# Side-chain swaps in a minibinder against a plasmid stabilization protein

The site on this Cyanophyceae plasmid stabilization system protein posed a mixed chemical problem. A strand offered backbone groups for hydrogen bonding, while the surrounding surface set nonpolar side chains among polar and charged ones.

Target sequence: MTNLNENINYTVVISIDAGEFFESASAILQRKLDRCFDRLKINPRNHPNIKSLKGELSGYYRYRVGDYRVIYEVNDDLKMVTVVFIAHRSKVYE

Starting 65-residue binder: MLNLKLSPKDKEVVEMYKNYPELVIEVMIKAVRQFGLSPDQFKWDPKKGRIDAGNYIIPVKLPGQ

Folding the sequences together gives this model.
Amino acid sequence: MTNLNENINYTVVISIDAGEFFESASAILQRKLDRCFDRLKINPRNHPNIKSLKGELSGYYRYRVGDYRVIYEVNDDLKMVTVVFIAHRSKVYE
Amino acid sequence: MLNLKLSPKDKEVVEMYKNYPELVIEVMIKAVRQFGLSPDQFKWDPKKGRIDAGNYIIPVKLPGQ
């Protein structure tokens, strides 16, 4: 069954660094990251894997993908999600 | 483009890329506005399904591709 009929509301944009991480990831991790990006296109704030970050990363969000975190910011005026980097959970304080 | 107020840079993108699909042009305009890019900083690669936009990559898949 496909969820292609869900309302896509955001454009997801990926930094070069995050893109390089994606290209070097295993096929399994790439598929999980693709599902993350698809969710961010629909709603970048309301999902069990999403938390807003605090402290020095205030204003950013993270999406949990296994042991990794997808770090992004949201511009609601332009309906854009900018994925800034992807890193192991040990490098991201939640 | 309903509800869009095109800046001079936005109009340069529309004119420079007028032969591209409207979806691609809209994504380029968003990137110009968000990141302050110049219209000549875009590279559309339909085979890879992406736009290179300065230091960013925008995955875009056209319907039927």
């Amino acid at each position: 069954m496909t969820n292609l009929n869900e309302n896509i509301n955001y454009t997801v944009v990926i930094s070069i660094d995050a893109g390089e991480f994606f290209e070097s990831a295993s096929a399994i991790l790439q598929r999980k990251l693709d599902r993350c990006f698809d969710r961010l296109k629909i709603n970048p704030r309301n999902h069990p894997n999403i938390k807003s970050l605090k402290g020095e990363l205030s204003g950013y969000y993270r999406y949990r993908v296994g042991d990794y975190r997808v770090i992004y910011e949201v511009n609601d005026d332009l309906k854009m999600v900018t994925v800034v980097f992807i890193a192991h959970r040990s490098k991201v304080y939640e | 483009m309903l509800n869009l107020k095109l800046s001079p840079k936005d109009k340069e993108v529309v004119e420079m890329y007028k032969n591209y699909p409207e979806l691609v042009i809209e994504v380029m305009i968003k990137a110009v506005r968000q990141f302050g890019l110049s219209p000549d900083q875009f590279k559309w690669d339909p085979k890879k399904g992406r736009i290179d936009a300065g230091n960013y990559i925008i995955p875009v898949k056209l319907p039927g591709q």

In the starting model, the binder's third strand ran along target V13 to I16, and its second helix lay against target T11, V13, N75, L78, M80 and T82. Structures and outcomes were computed, not measured, with each swap's effect inferred from the predicted interface. Each variant was compared with the parent sequence, the best design up to that point. Residues belong to the binder unless marked as the target's.

## V27Y and F35Q

V27Y with F35Q was predicted to be severely damaging. In the parent's second helix, V27 touched target T11 and F35 covered target V13, M80 and T82. The variant could not be placed reliably, perhaps through crowding at 27 or lost nonpolar packing at 35.

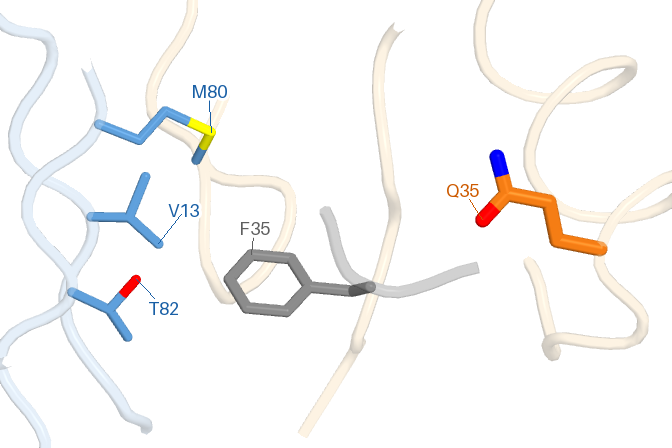
F35Q laid onto the parent's pose near target V13, M80 and T82, with the old side chain gray, the new orange and target residues blue. The close-ups each come from a single predicted structure, whose polar contacts are dashed; the description keeps to bonds found in a majority of the models.

## K30R and Y56F

The predicted effect of K30R and Y56F was strongly negative. Helical K30 had hydrogen-bonded to target T11 and the backbone of target L78, while strand residue Y56 lay over target V13, I14, S15 and T82. Although both swaps were conservative, no dependable arrangement emerged.

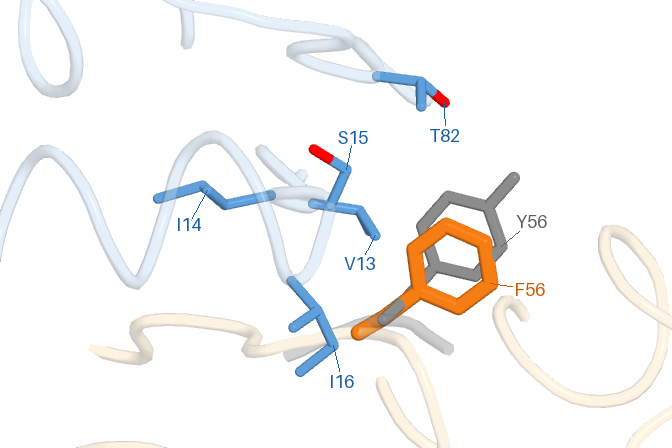
Y56F beside target V13 to I16 and T82.

## N55Y and Y56L

N55Y plus Y56L was predicted to be highly damaging. Loop residue N55 had bonded to target I16 through backbone atoms, which tyrosine also offers. Losing the ring at 56 was a plausible cause, but the variant's placement was too uncertain to tell.

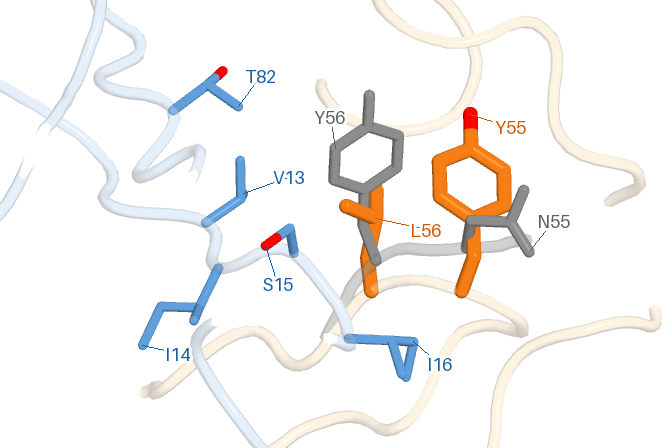
N55Y and Y56L near target V13 to I16.

## Q34Y and Y56V

Q34Y and Y56V had a large negative predicted effect. The swaps removed a helical amide that had hydrogen-bonded to target N75 and shrank the side chain covering the target strand. Either might explain why the complex became uncertain.

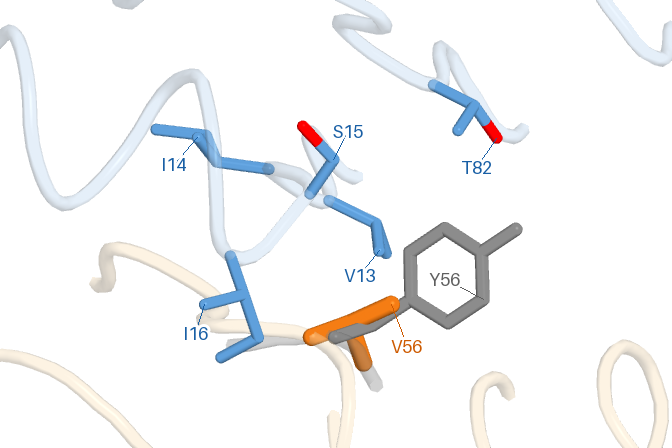
Y56V with target V13 to I16 and T82.

## V27A and P59M

V27A with P59M was predicted to be strongly advantageous, and both entered the parent sequence. A27 only grazed target T11. In the third strand, P59 had touched just target I14, whereas M59 formed a backbone hydrogen bond with target V12 and packed against target V12, I14 and F37. Proline lacks an amide hydrogen, so replacing it probably extended the strand pairing, though alanine may also have helped. Elsewhere, K30 gained a bond to the backbone of target K79.

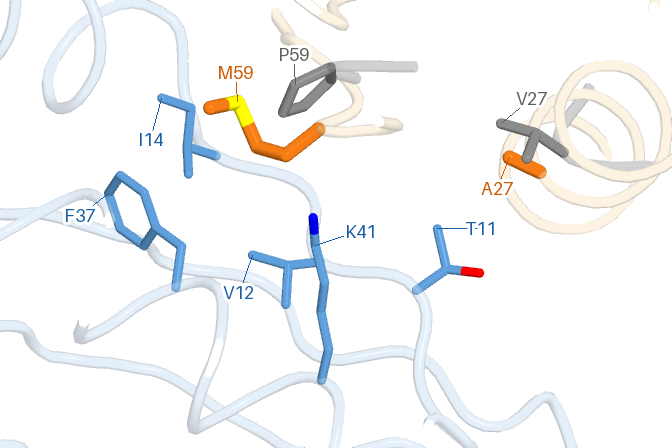
P59M and V27A among target T11, V12, I14 and F37.

## R33E and M59G

For R33E and M59G, the predicted effect was negative. Helical position 33 still touched target L78 despite its reversed charge. Glycine lost both methionine's packing and its backbone bond, and the binder shifted, suggesting that an available amide hydrogen was not enough without a supporting side chain.

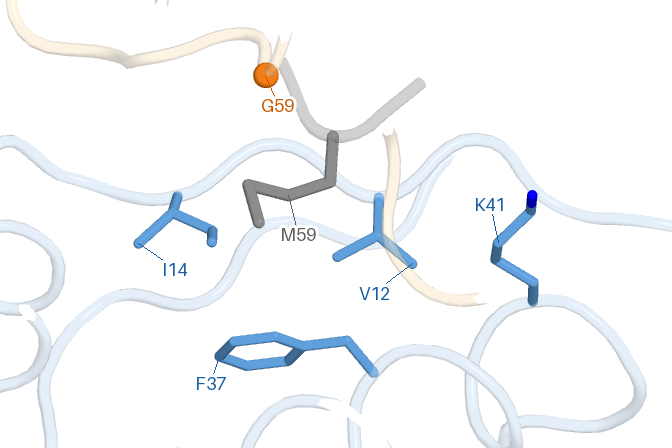
M59G facing target V12, I14 and F37.

## I25V and I51V

I25V and I51V were predicted to be advantageous and were carried forward. Neither position, in the second helix and second strand respectively, made steady target contact before or after. The contacts did not explain the gain.

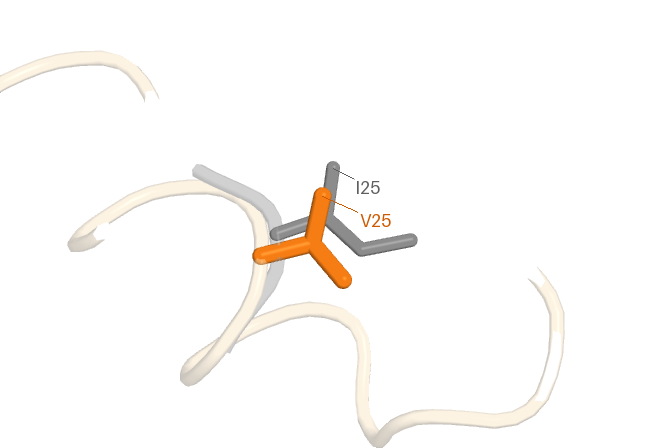
I25V, with no target residue near enough to draw.

## Q41E and M59V

Q41E with M59V was predicted to be damaging. Loop position 41 stayed off the interface, and valine kept methionine's backbone bond and packing partners. A shorter, branched side chain or the added charge might have mattered, but the contacts gave no answer.

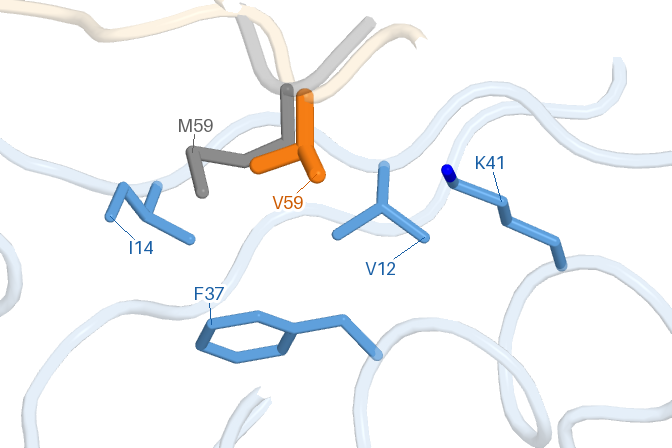
M59V beside target V12, I14 and F37.

## M59Q and K61Y

The predicted effect of M59Q and K61Y was sharply negative. Glutamine retained the backbone bond but lost target F37, consistent with a polar amide suiting that nonpolar patch poorly. In the following loop, position 61 traded a salt bridge with target D38 for packing against target I8 and K41, another possible cost.

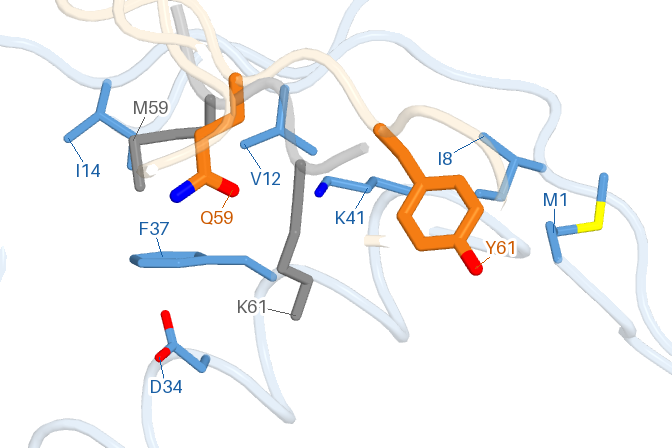
M59Q and K61Y near target I8, V12, I14, F37 and K41.

## M59L and K61R

M59L with K61R was predicted to be tolerated, with about no change, and the parent sequence stood. Leucine preserved methionine's backbone bond and nonpolar contacts, while arginine formed a salt bridge with target D34 in place of target D38. Both positions thus kept their chemical character.

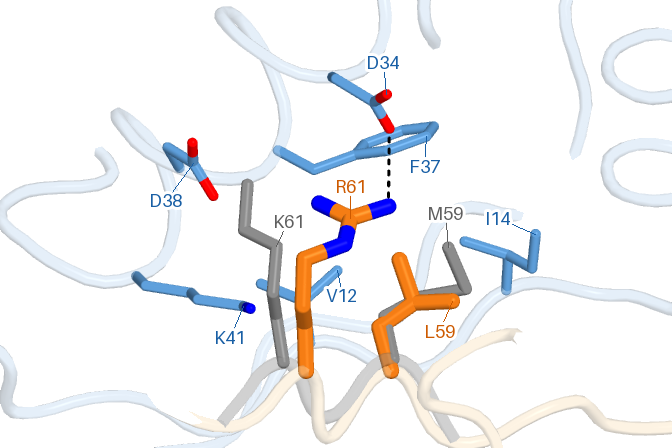
M59L and K61R with target V12, I14, D34, F37 and D38.

## N55E and Y56F

N55E and Y56F had a negative predicted effect. E55 kept the backbone bond to target I16, while the ring at 56 moved its contact from target V13 to target S15. The lost hydroxyl could not be separated from the new charge.

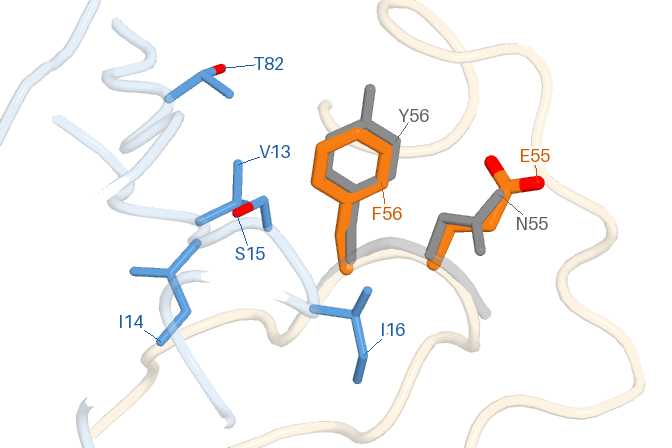
Y56F and N55E along target V13 to I16.

## A27Y and Y56L

A27Y plus Y56L was predicted to be very damaging, leaving no trustworthy placement. Tyrosine added bulk where alanine had skimmed target T11, and leucine replaced the ring resting on target V13. Each swap had also appeared in an earlier unfavorable pair.

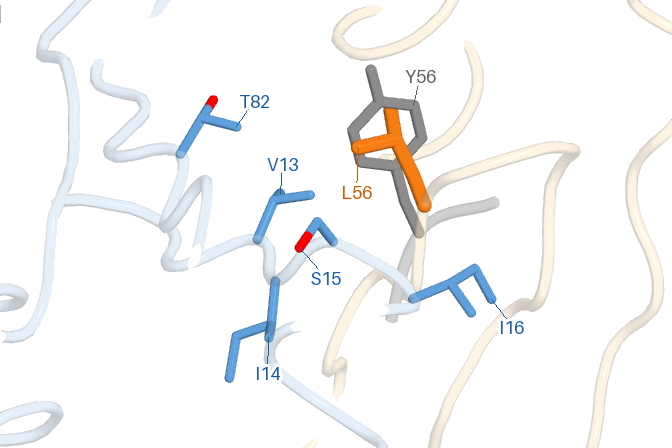
Y56L near target V13 to I16 and T82.

## A27Y and R50H

With A27Y and R50H, the predicted effect was strongly negative, and the binder's position became uncertain. R50, in the second strand, had touched target F22 and formed a salt bridge with target E23, which a shorter, mostly neutral histidine would struggle to retain. Crowding by Y27 was also plausible.

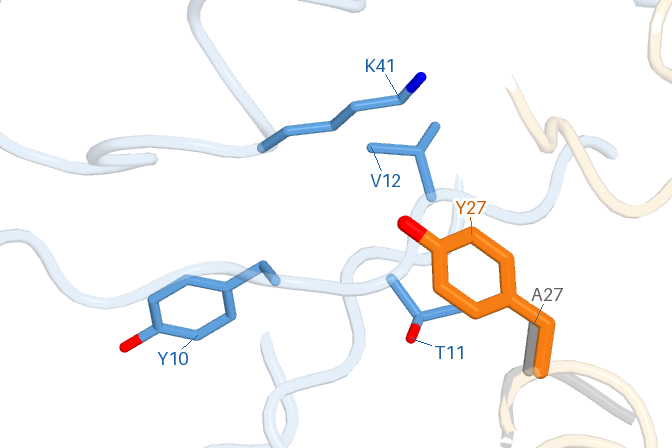
A27Y beside target Y10, T11, V12 and K41.

## K43F and Y56F

K43F with Y56F was predicted to be severely damaging. Position 43, in the first strand, had no steady target contact in either form, and F56 still touched target V13. The contacts left this loss unexplained.

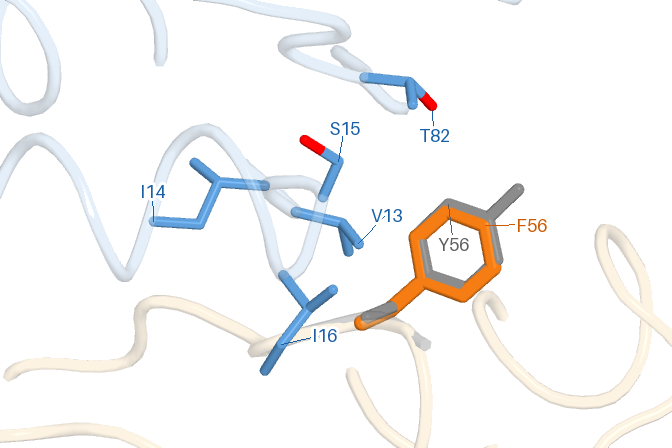
Y56F facing target V13 to I16 and T82.

## A27L and K30L

A27L and K30L had a large negative predicted effect. The leucines packed against target T11 and M80 respectively, but lysine's hydrogen bonds to target T11, L78 and K79 vanished. M59 also lost its backbone bond and its packing with target V12 and F37, suggesting that changes in the helix could loosen the strand.

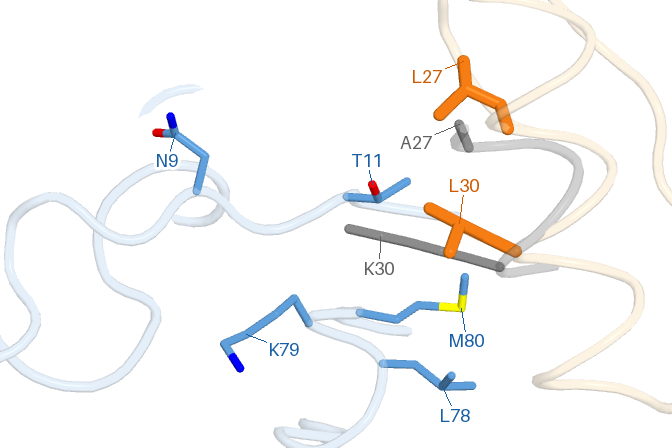
K30L and A27L among target T11, L78, K79 and M80.

## W44Y and M59L

The predicted effect of W44Y and M59L was positive, and both joined the parent sequence. First-strand position 44 stayed off the interface, and L59 reproduced methionine's contacts. Since M59L had been neutral alongside K61R, W44Y may have contributed, but neither swap was isolated.

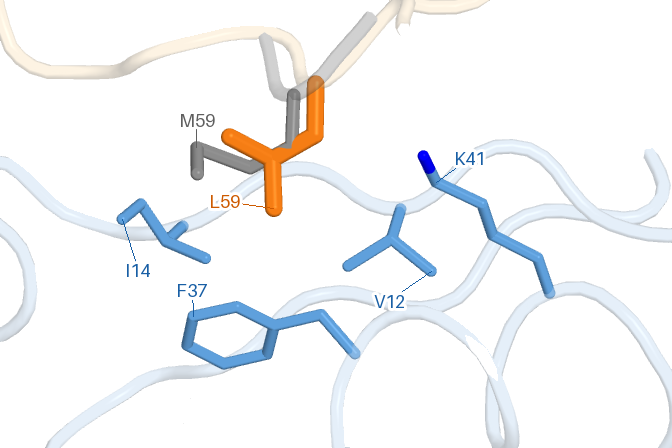
M59L against target V12, I14 and F37.

## K30I and L59M

K30I with L59M was predicted to be highly damaging, and no reliable complex emerged. Methionine had served at 59 in earlier parents, so suspicion fell on isoleucine, whose side chain cannot make lysine's hydrogen bonds to target T11, L78 and K79.

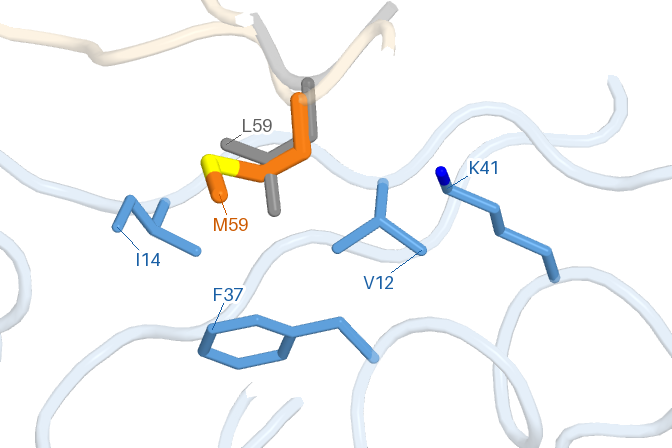
L59M near target V12, I14 and F37.

## F35N and I57A

F35N and I57A had a strongly negative predicted effect. Asparagine only brushed target V13, M80 and T82, where phenylalanine had packed against the latter two. In the third strand, A57 kept the backbone bond to target I14 but no longer reached target I16. Thinner nonpolar packing at either position probably contributed.

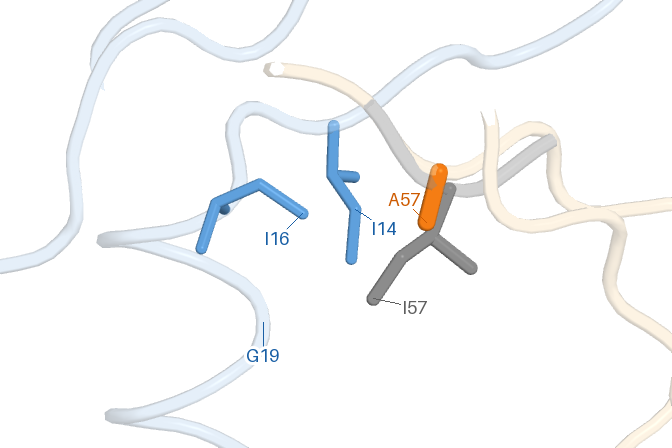
I57A beside target I14, I16 and G19.

## The final design

The best design carried I25V, V27A, W44Y, I51V and P59L. Together they were predicted to be strongly advantageous over the start, with a confidently modelled interface.

Final sequence: MLNLKLSPKDKEVVEMYKNYPELVVEAMIKAVRQFGLSPDQFKYDPKKGRVDAGNYIILVKLPGQ

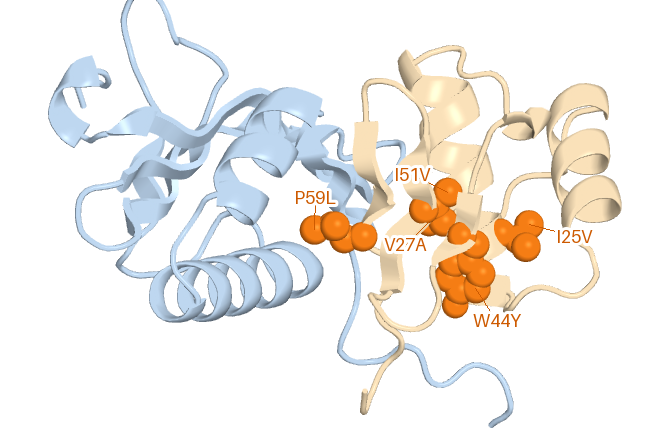
The final complex, with the target pale blue, the binder pale orange and side chains that differ from the start as orange spheres.

## What this target wants from a binder

The predictions favored backbone pairing of binder positions 55, 57 and 59 with target I16, I14 and V12, supported by isoleucine at 57 and leucine or methionine at 59 reaching target F37. On the helix, they favored a small residue at 27, hydrogen-bonding lysine at 30 and phenylalanine at 35 over target M80 and T82. The best design also retained Y56 on the target strand, Q34 bonded to target N75 and R50 paired with target E23.

They disfavored bulk at 27, replacement of K30 or Y56, smaller side chains at 35 and 57, and proline, glycine, valine or glutamine at 59. Because swaps came in pairs, these individual preferences remained inferences.